# Substitutions in a minibinder against an AraC family transcriptional regulator

The starting design was a helical minibinder of 73 residues, directed against a two-component transcriptional regulator of the AraC family from Alcaligenaceae. The target sequence may represent a single domain of that protein.

Target: MSYVSPIIHPEESNEQNVLLAIKQHIASGPATLNLDELSQAIGISKKRISSIFRKQLGISATQFLRDERMRRAQRLLVQTSLDIRTIAQTLGYSSSANFSNAFRDYVGMSPSDFRDKAPMASITALQGSTRWSSSDF

Starting design: MTLDEKIKAILDENVIEPTDPDAKRYAKGIALFKEAAKTKNKKDRQKLLDKSGSIFAMFGAEDIFNEMVKLIQ

Folding the sequences together gives this model.
């Protein structure tokens, strides 16, 4: 006996909706990003969030939140003049040393070095290309 | 409950299973935390806690470390 079911799995569609809600919550800019805060904000258990991340993104919720926190760190270093201690506090780190260690582990250089090299590298590249390029997007 | 059982409860609540690749990354941080918990000298204990906390921060889990610290305060 063979039975063909063309039924789309409803829980996968629901999981996509949960992912959208998570992305919208993160985009609203909460400084502290951890699984407990996300669980409370979305109203879904930590286990369900973690399962959805593993199924849909192939990574743990902890790794996803680490990635997002480090992206915010890089933006703050480039786009503001906030000192390193203030950035660490803004991102919810208990100390600038913990932030610097986490940032170095993730990016491969200290936050201070990143700020010094990333803006200068971008400025130098832009000064070398002083006009619009049709391939820019 | 033993300290080990309390730590396991925190890890379970945060969905860190023994077979999780992230569980191996936590192992060094947990070992340092347990050593800190057995250390009476405040300066030595704080050094161990700082090392443990730095490891957890490196992989985005400083909140888990902070919950563990509450167990020994």
């Amino acid at each position: 006996m063979s039975y063909v079911s063309p039924i789309i799995h409803p829980e996968e569609s629901n999981e996509q909706n949960v992912l959208l809600a998570i992305k919208q919550h993160i985009a609203s800019g909460p400084a502290t990003l951890n699984l407990d805060e996300l669980s409370q904000a979305i109203g879904i258990s930590k286990k369900r969030i973690s399962s959805i991340f593993r199924k849909q993104l192939g990574i743990s919720a902890t790794q996803f939140l680490r990635d997002e926190r480090m992206r915010r760190a890089q933006r703050l270093l480039v786009q503001t003049s906030l000192d390193i201690r203030t950035i660490a506090q803004t991102l919810g780190y208990s100390s600038s040393a913990n932030f610097s260690n986490a940032f170095r582990d993730y990016v491969g250089m200290s936050p201070s070095d990143f700020r010094d090299k990333a803006p200068m590298a971008s400025i130098t590249a832009l000064q070398g290309s002083t006009r619009w390029s049709s391939s820019d997007f | 409950m033993t300290l080990d059982e309390k730590i396991k409860a925190i890890l379970d609540e945060n969905v860190i299973e023994p077979t999780d690749p992230d569980a191996k990354r936590y192992a060094k941080g947990i070992a340092l935390f347990k050593e800190a918990a057995k250390t009476k000298n405040k300066k030595d204990r704080q050094k161990l806690l700082d090392k443990s906390g730095s490891i957890f921060a490196m992989f985005g889990a400083e909140d888990i470390f902070n919950e563990m610290v509450k167990l020994i305060q």

All structures and outcomes described here were predicted computationally, and none was verified by experiment.

The binder lay across two patches. At the first, largely basic one, its N14 hydrogen-bonded to target K46, its V15 rested against target K46, K47 and S50, and its D20 formed a salt bridge with target R54. At the second, binder S54, A57, M58 and E62 covered target S94, N98, N101, A102 and D105. Binder D63 also met target N34, while binder R25 sat near the like charge of target R66.

## Y26R

Y26R made the modelled interaction much weaker than that of the starting design, which remained the baseline. In helix 2, the tyrosine had only grazed target T62, yet the mutant could not be placed reliably. So slight a contact did not explain the loss, although the ring may have supported the binder's own fold.

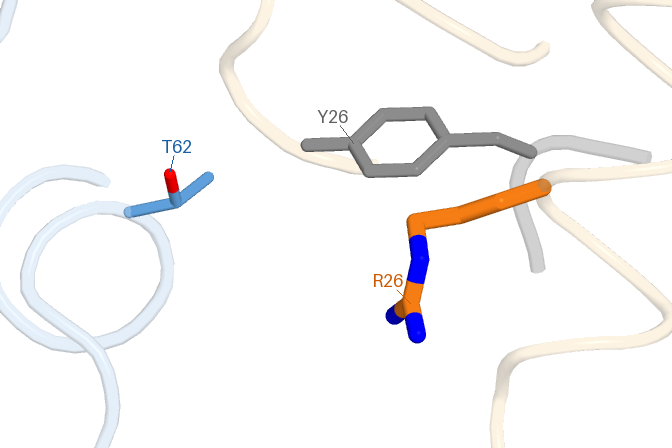
Y26R overlaid on the earlier pose beside target T62, with the old side chain gray, the new one orange and target residues blue. Here and below, any dashes link polar atoms that lie close in one sampled model; some don't hold up in repeat predictions, and the text doesn't count them.

## F59L

The F59L mutant was far superior by the score and became the baseline. Both side chains, in helix 3, made only marginal contact with target T62 and R66. Elsewhere, binder E17 and D22 gained salt bridges to target R54 and R66, respectively, while binder M58 lost its backbone hydrogen bond to that same R66. The smaller leucine may have let the binder settle into better charge pairing.

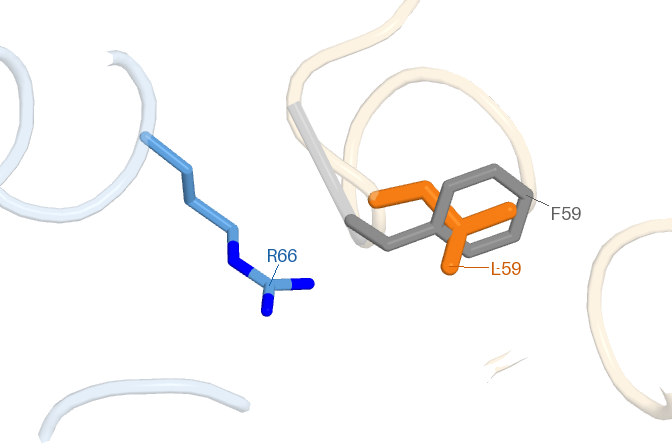
F59L beside target R66.

## D12P+A57S+E62N

Together, D12P+A57S+E62N greatly weakened the modelled interaction, and no dependable binding arrangement emerged. In the baseline, binder D12 had brushed target K47, binder A57 had rested on target Y93 and N98, and binder E62 had hydrogen-bonded to target S94 and N98. Proline could have disturbed helix 1, or the shorter asparagine could have missed its partners, but these effects were not separable.

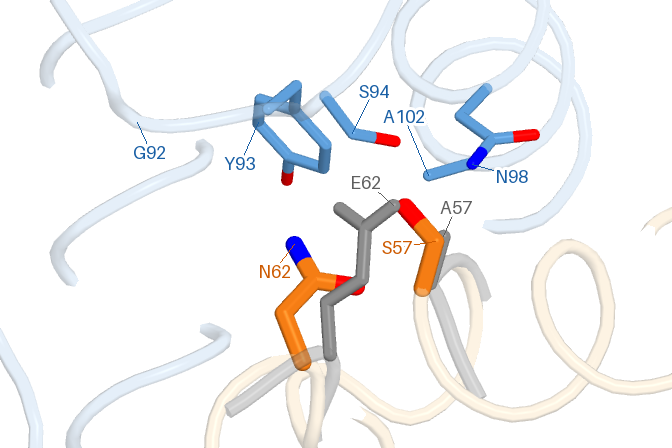
E62N and A57S overlaid on the earlier pose, with target G92, Y93, S94, N98 and A102.

## G60N

G60N left the modelled interaction essentially unchanged and was not retained. The loop glycine had scarcely reached target T62, R66 and R69. Asparagine lay against target R66 and hydrogen-bonded to target R69 and the backbone of target L33. These gains may have been offset by binder D63 approaching another acid, target D36.

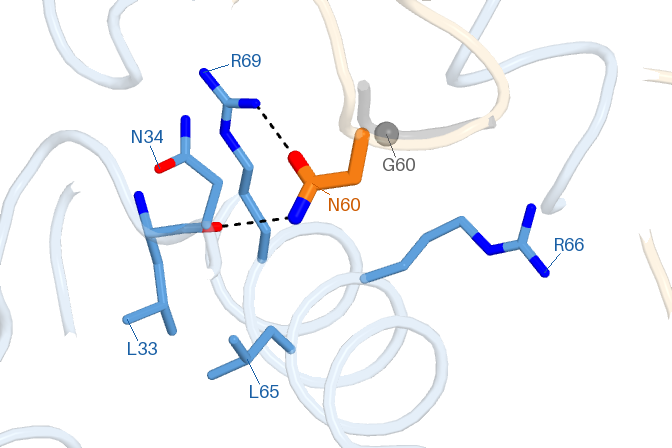
G60N with target L33, N34, L65, R66 and R69.

## S54N+L59Y+E62H

The S54N+L59Y+E62H mutant was far inferior by the score. Binder N54 preserved the hydrogen bond to target N101, and binder Y59 remained as peripheral as leucine. In helix 4, histidine exchanged the glutamate's bonds to target S94 and N98 for bonds to the target backbone at L91 and G92. Binder M58 also lost its packing against target N101. The exchange was a plausible cause, but was not tested alone.

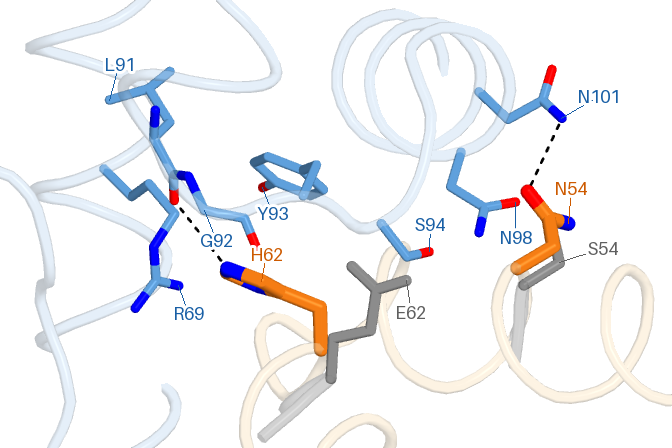
E62H and S54N with target R69, L91, G92, Y93, S94, N98 and N101.

## D63T

With D63T, the modelled interaction became weaker. Threonine in helix 4 sat against target N34 as aspartate had, so the local contact offered no explanation. Binder E67, however, now lay near target D36, suggesting repulsion between the two carboxylates.

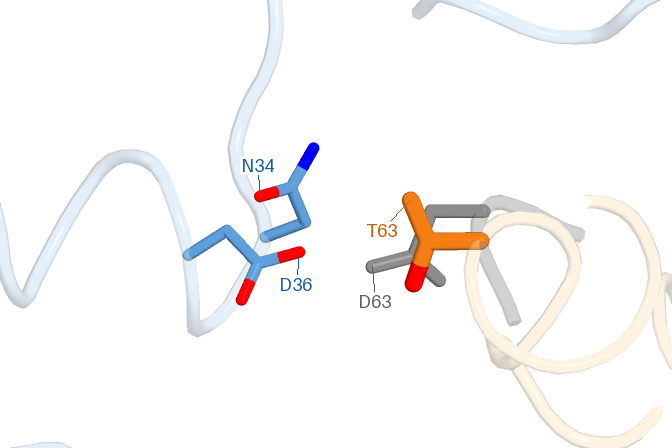
D63T with target N34 and D36.

## A57E

A57E was inferior to the baseline by the score. Where alanine in helix 3 had fitted against target Y93 and N98, glutamate hydrogen-bonded to target S94 and N98. Despite further new contacts, binder E62 lost its bond to the target S94 backbone, and binder S54 and M58 lost their hold on target N101. The added glutamate apparently competed with an existing network.

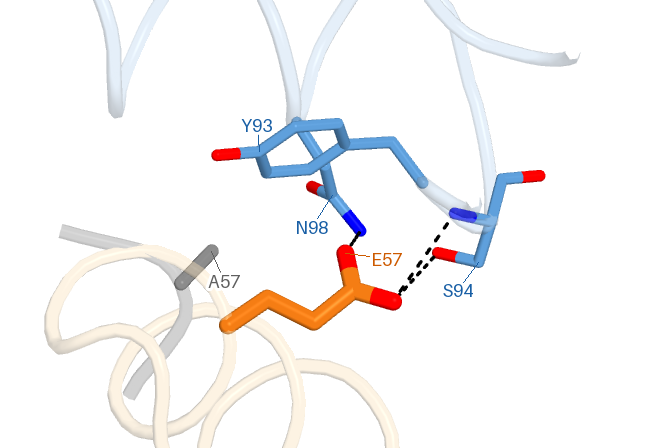
A57E with target Y93, S94 and N98.

## V15Y+S54Y+E62N

Combining V15Y+S54Y+E62N gave a much weaker modelled interaction and left the binder's placement uncertain. The original valine had contacted target K47 and S50, the serine target N101, and the glutamate target S94 and N98. Two bulky rings might have crowded both patches. E62N had also appeared in an earlier unfavorable combination, but its own contribution remained unresolved.

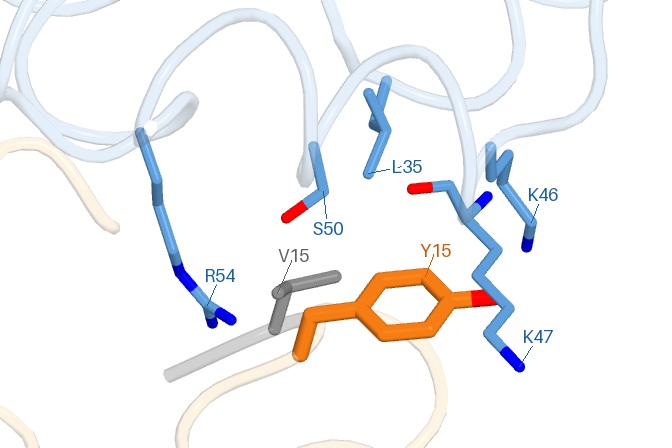
V15Y with target L35, K46, K47, S50 and R54.

## E13W

By the score, E13W was far inferior. Tryptophan in helix 1 lay against target K46, which glutamate had only skimmed, and binder E67 came close to target D36. That pairing of like charges, or the size of the indole, may have outweighed the extra packing, although the contacts did not clearly account for so large a loss.

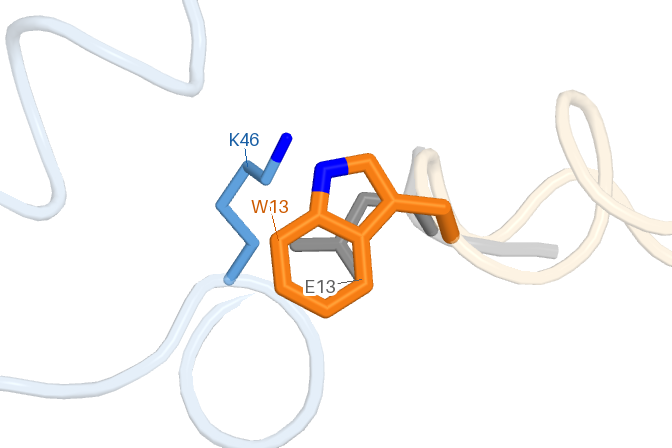
E13W beside target K46.

## A57L

A57L weakened the modelled interaction sharply. Alanine had nestled against target Y93 and N98, whereas the leucine mutant had no trustworthy pose. Taken with A57E, this suggested a confined site, where glutamate could partly repay its bulk through hydrogen bonds and branched, nonpolar leucine could not.

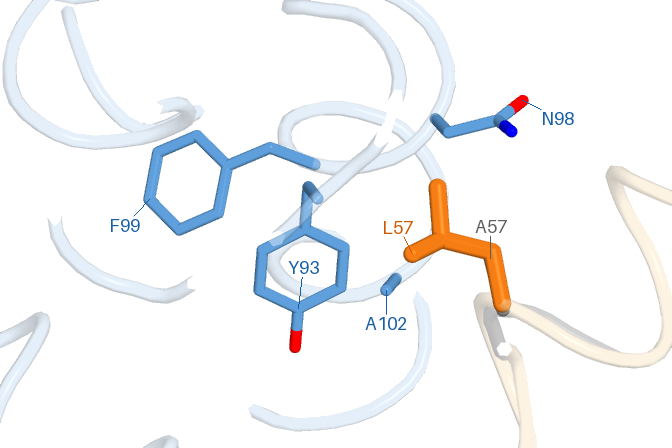
A57L overlaid on the earlier pose, with target Y93, N98, F99 and A102.

## D63G

The D63G mutant proved far inferior by the score. Packing against target N34 disappeared and, although binder M58 reached target A102, binder E67 again approached target D36. Glycine may have cost more than threonine because it both removed a contact and loosened helix 4.

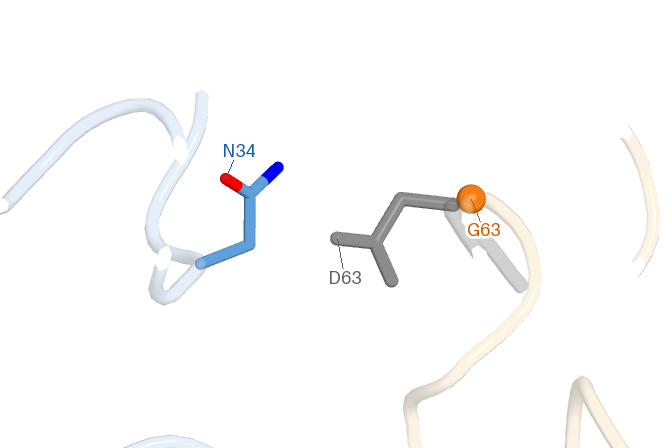
D63G beside target N34.

## D22Q

The modelled interaction became much weaker with D22Q. The aspartate in helix 2 had formed a salt bridge with target R66, and with neutral glutamine the complex could not be modelled with confidence. Negative charge therefore seemed valuable near this arginine.

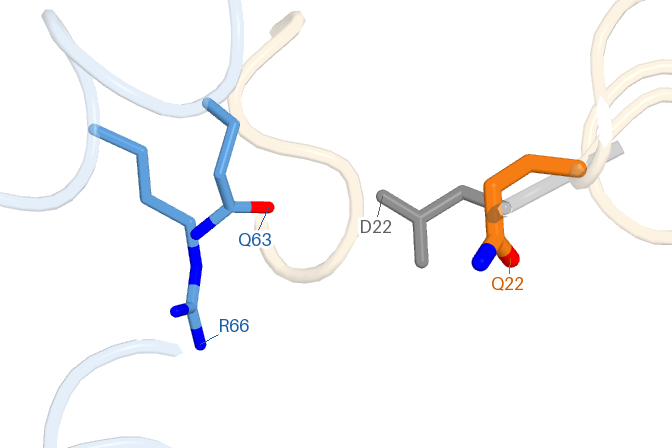
D22Q with target Q63 and R66.

## M58K

M58K was inferior by the score, leaving the F59L mutant as the baseline. Lysine in helix 3 lay against target N101 and D105, just as methionine had, so the contacts did not explain the difference. Partly burying a charge without gaining a salt bridge may have been costly.

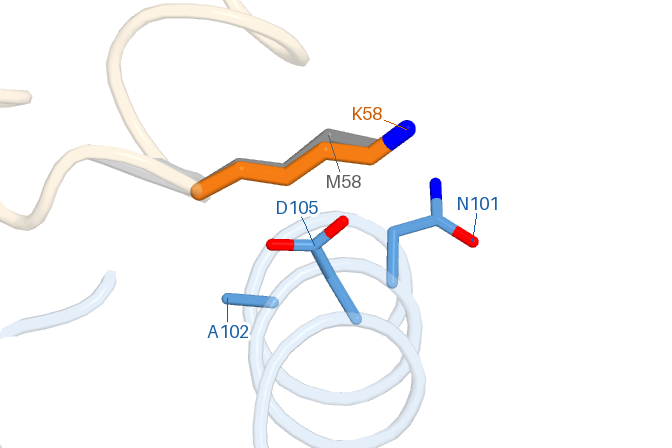
M58K with target N101, A102 and D105.

## V15G

V15G strengthened the modelled interaction and joined F59L in the baseline. The valine's packing against target K47 and S50 gave way to a backbone hydrogen bond with target R54. Binder D12 gained a salt bridge to target K47, and the backbones of binder E13 and N14 bonded to the target's K47 backbone and S50, respectively. Glycine probably allowed the loop to approach more closely or bend more favorably.

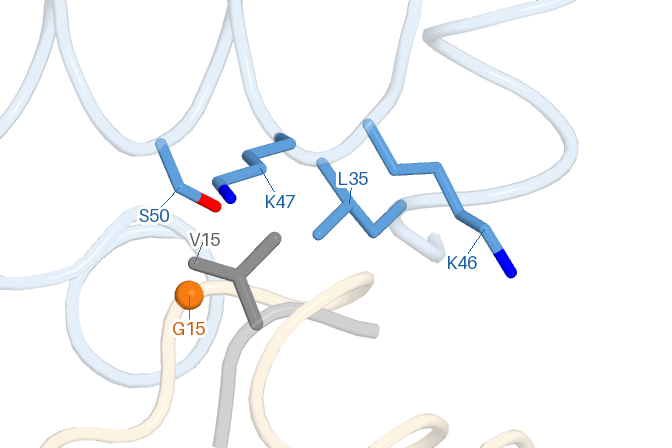
V15G with target L35, K46, K47 and S50.

## D22E

D22E was about level with the new baseline by the score and was not carried forward. The longer acid gave up the bridge to target R66 for glancing contact with target S60 and Q63, and binder D12 lost its bridge to target K47. The contrast with D22Q suggested that charge mattered more than exact pairing, although the two mutants had different baselines.

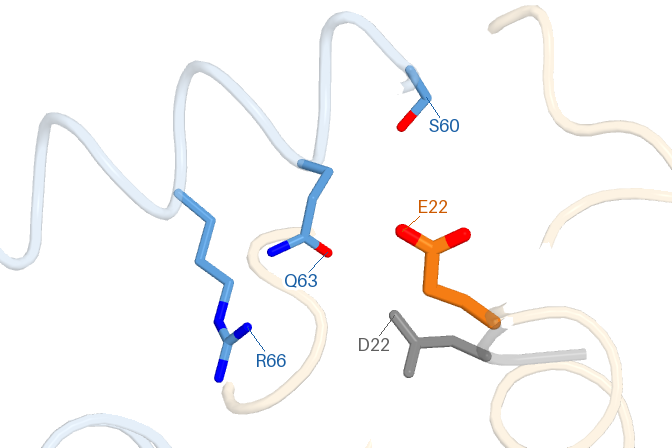
D22E with target S60, Q63 and R66.

## R25P+S54M+A57S

R25P+S54M+A57S made the modelled interaction far weaker. Binder R25, which in this baseline formed a salt bridge with target D105, became a proline without lasting contact and potentially disruptive to helix 2. Binder M54 lost the serine's hydrogen bond to target N101, against which binder M58 also ceased to pack. Binder S57 still met target N98. No single substitution could be assigned the loss.

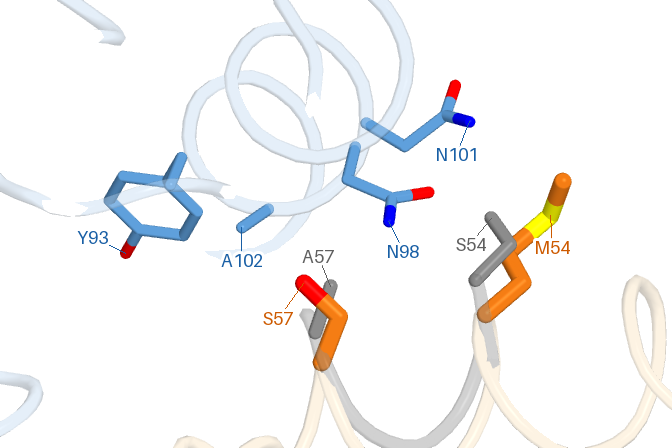
A57S and S54M with target Y93, N98, N101 and A102.

## E13Y+E17Y+D20E

The E13Y+E17Y+D20E mutant was superior by the score and became the baseline. Binder Y13 stayed against target K46 but lost the backbone bond to target K47. In the loop, binder Y17 lay on target R54 without the former salt bridge, and binder E20 disengaged from that arginine. Meanwhile, binder N14 gained a hydrogen bond to target K46, and binder D63 one to the target L35 backbone. Tyrosine rings can pair favorably with cationic side chains, which may have compensated for the lost bridges, but the credit belonged to the set as a whole.

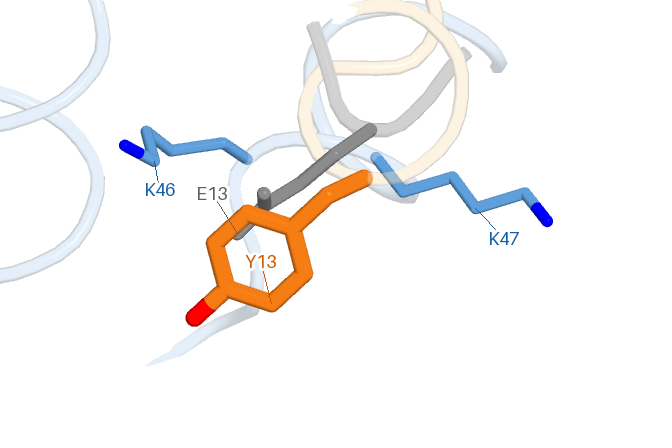
E13Y with target K46 and K47.

## E13Y+V15G+E17Y+D20E+F59L

The best design carried these five substitutions. Its interface was predicted with confidence, and its modelled interaction was far stronger than that of the starting design.

Final design: MTLDEKIKAILDYNGIYPTEPDAKRYAKGIALFKEAAKTKNKKDRQKLLDKSGSIFAMLGAEDIFNEMVKLIQ

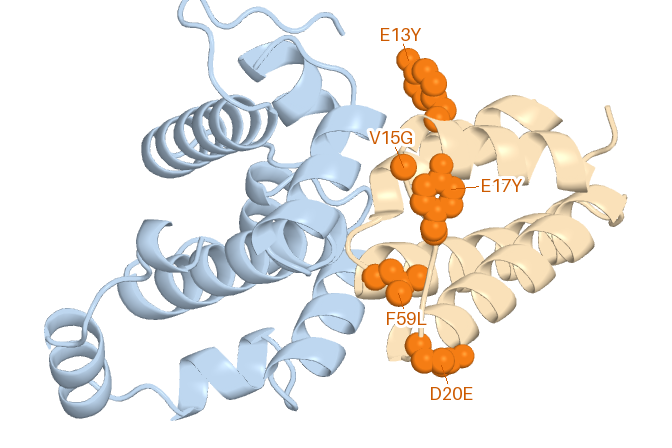
The whole final complex, with the target pale blue, the binder pale orange and side chains that differ from the start as orange spheres.

At the target's K46, K47, S50 and R54, the predictions favored glycine at binder position 15, supported by a salt bridge from binder D12 and hydrogen bonds from binder N14. Binder E67 also paired with target K46. Tyrosines at binder positions 13 and 17 were favored in combination with D20E, whereas tryptophan alone at 13 was not.

Across the target surface from Y93 to D105, the preferred binder had a small alanine at 57, an uncharged methionine at 58, hydrogen-bonding serine and glutamate at 54 and 62, and arginine at 25, although the last three were varied only in combinations. Near target R66, the predictions favored leucine at binder position 59 and an acid at 22, and beside target N34 they favored aspartate at binder position 63.

They argued against adding bulk at binder position 57, replacing binder Y26 with arginine, bringing acids close to target D36 and, less certainly, placing proline in helices. Additional contacts alone did not ensure stronger predicted binding: both single substitutions that helped made a side chain smaller while other residues gained polar contacts.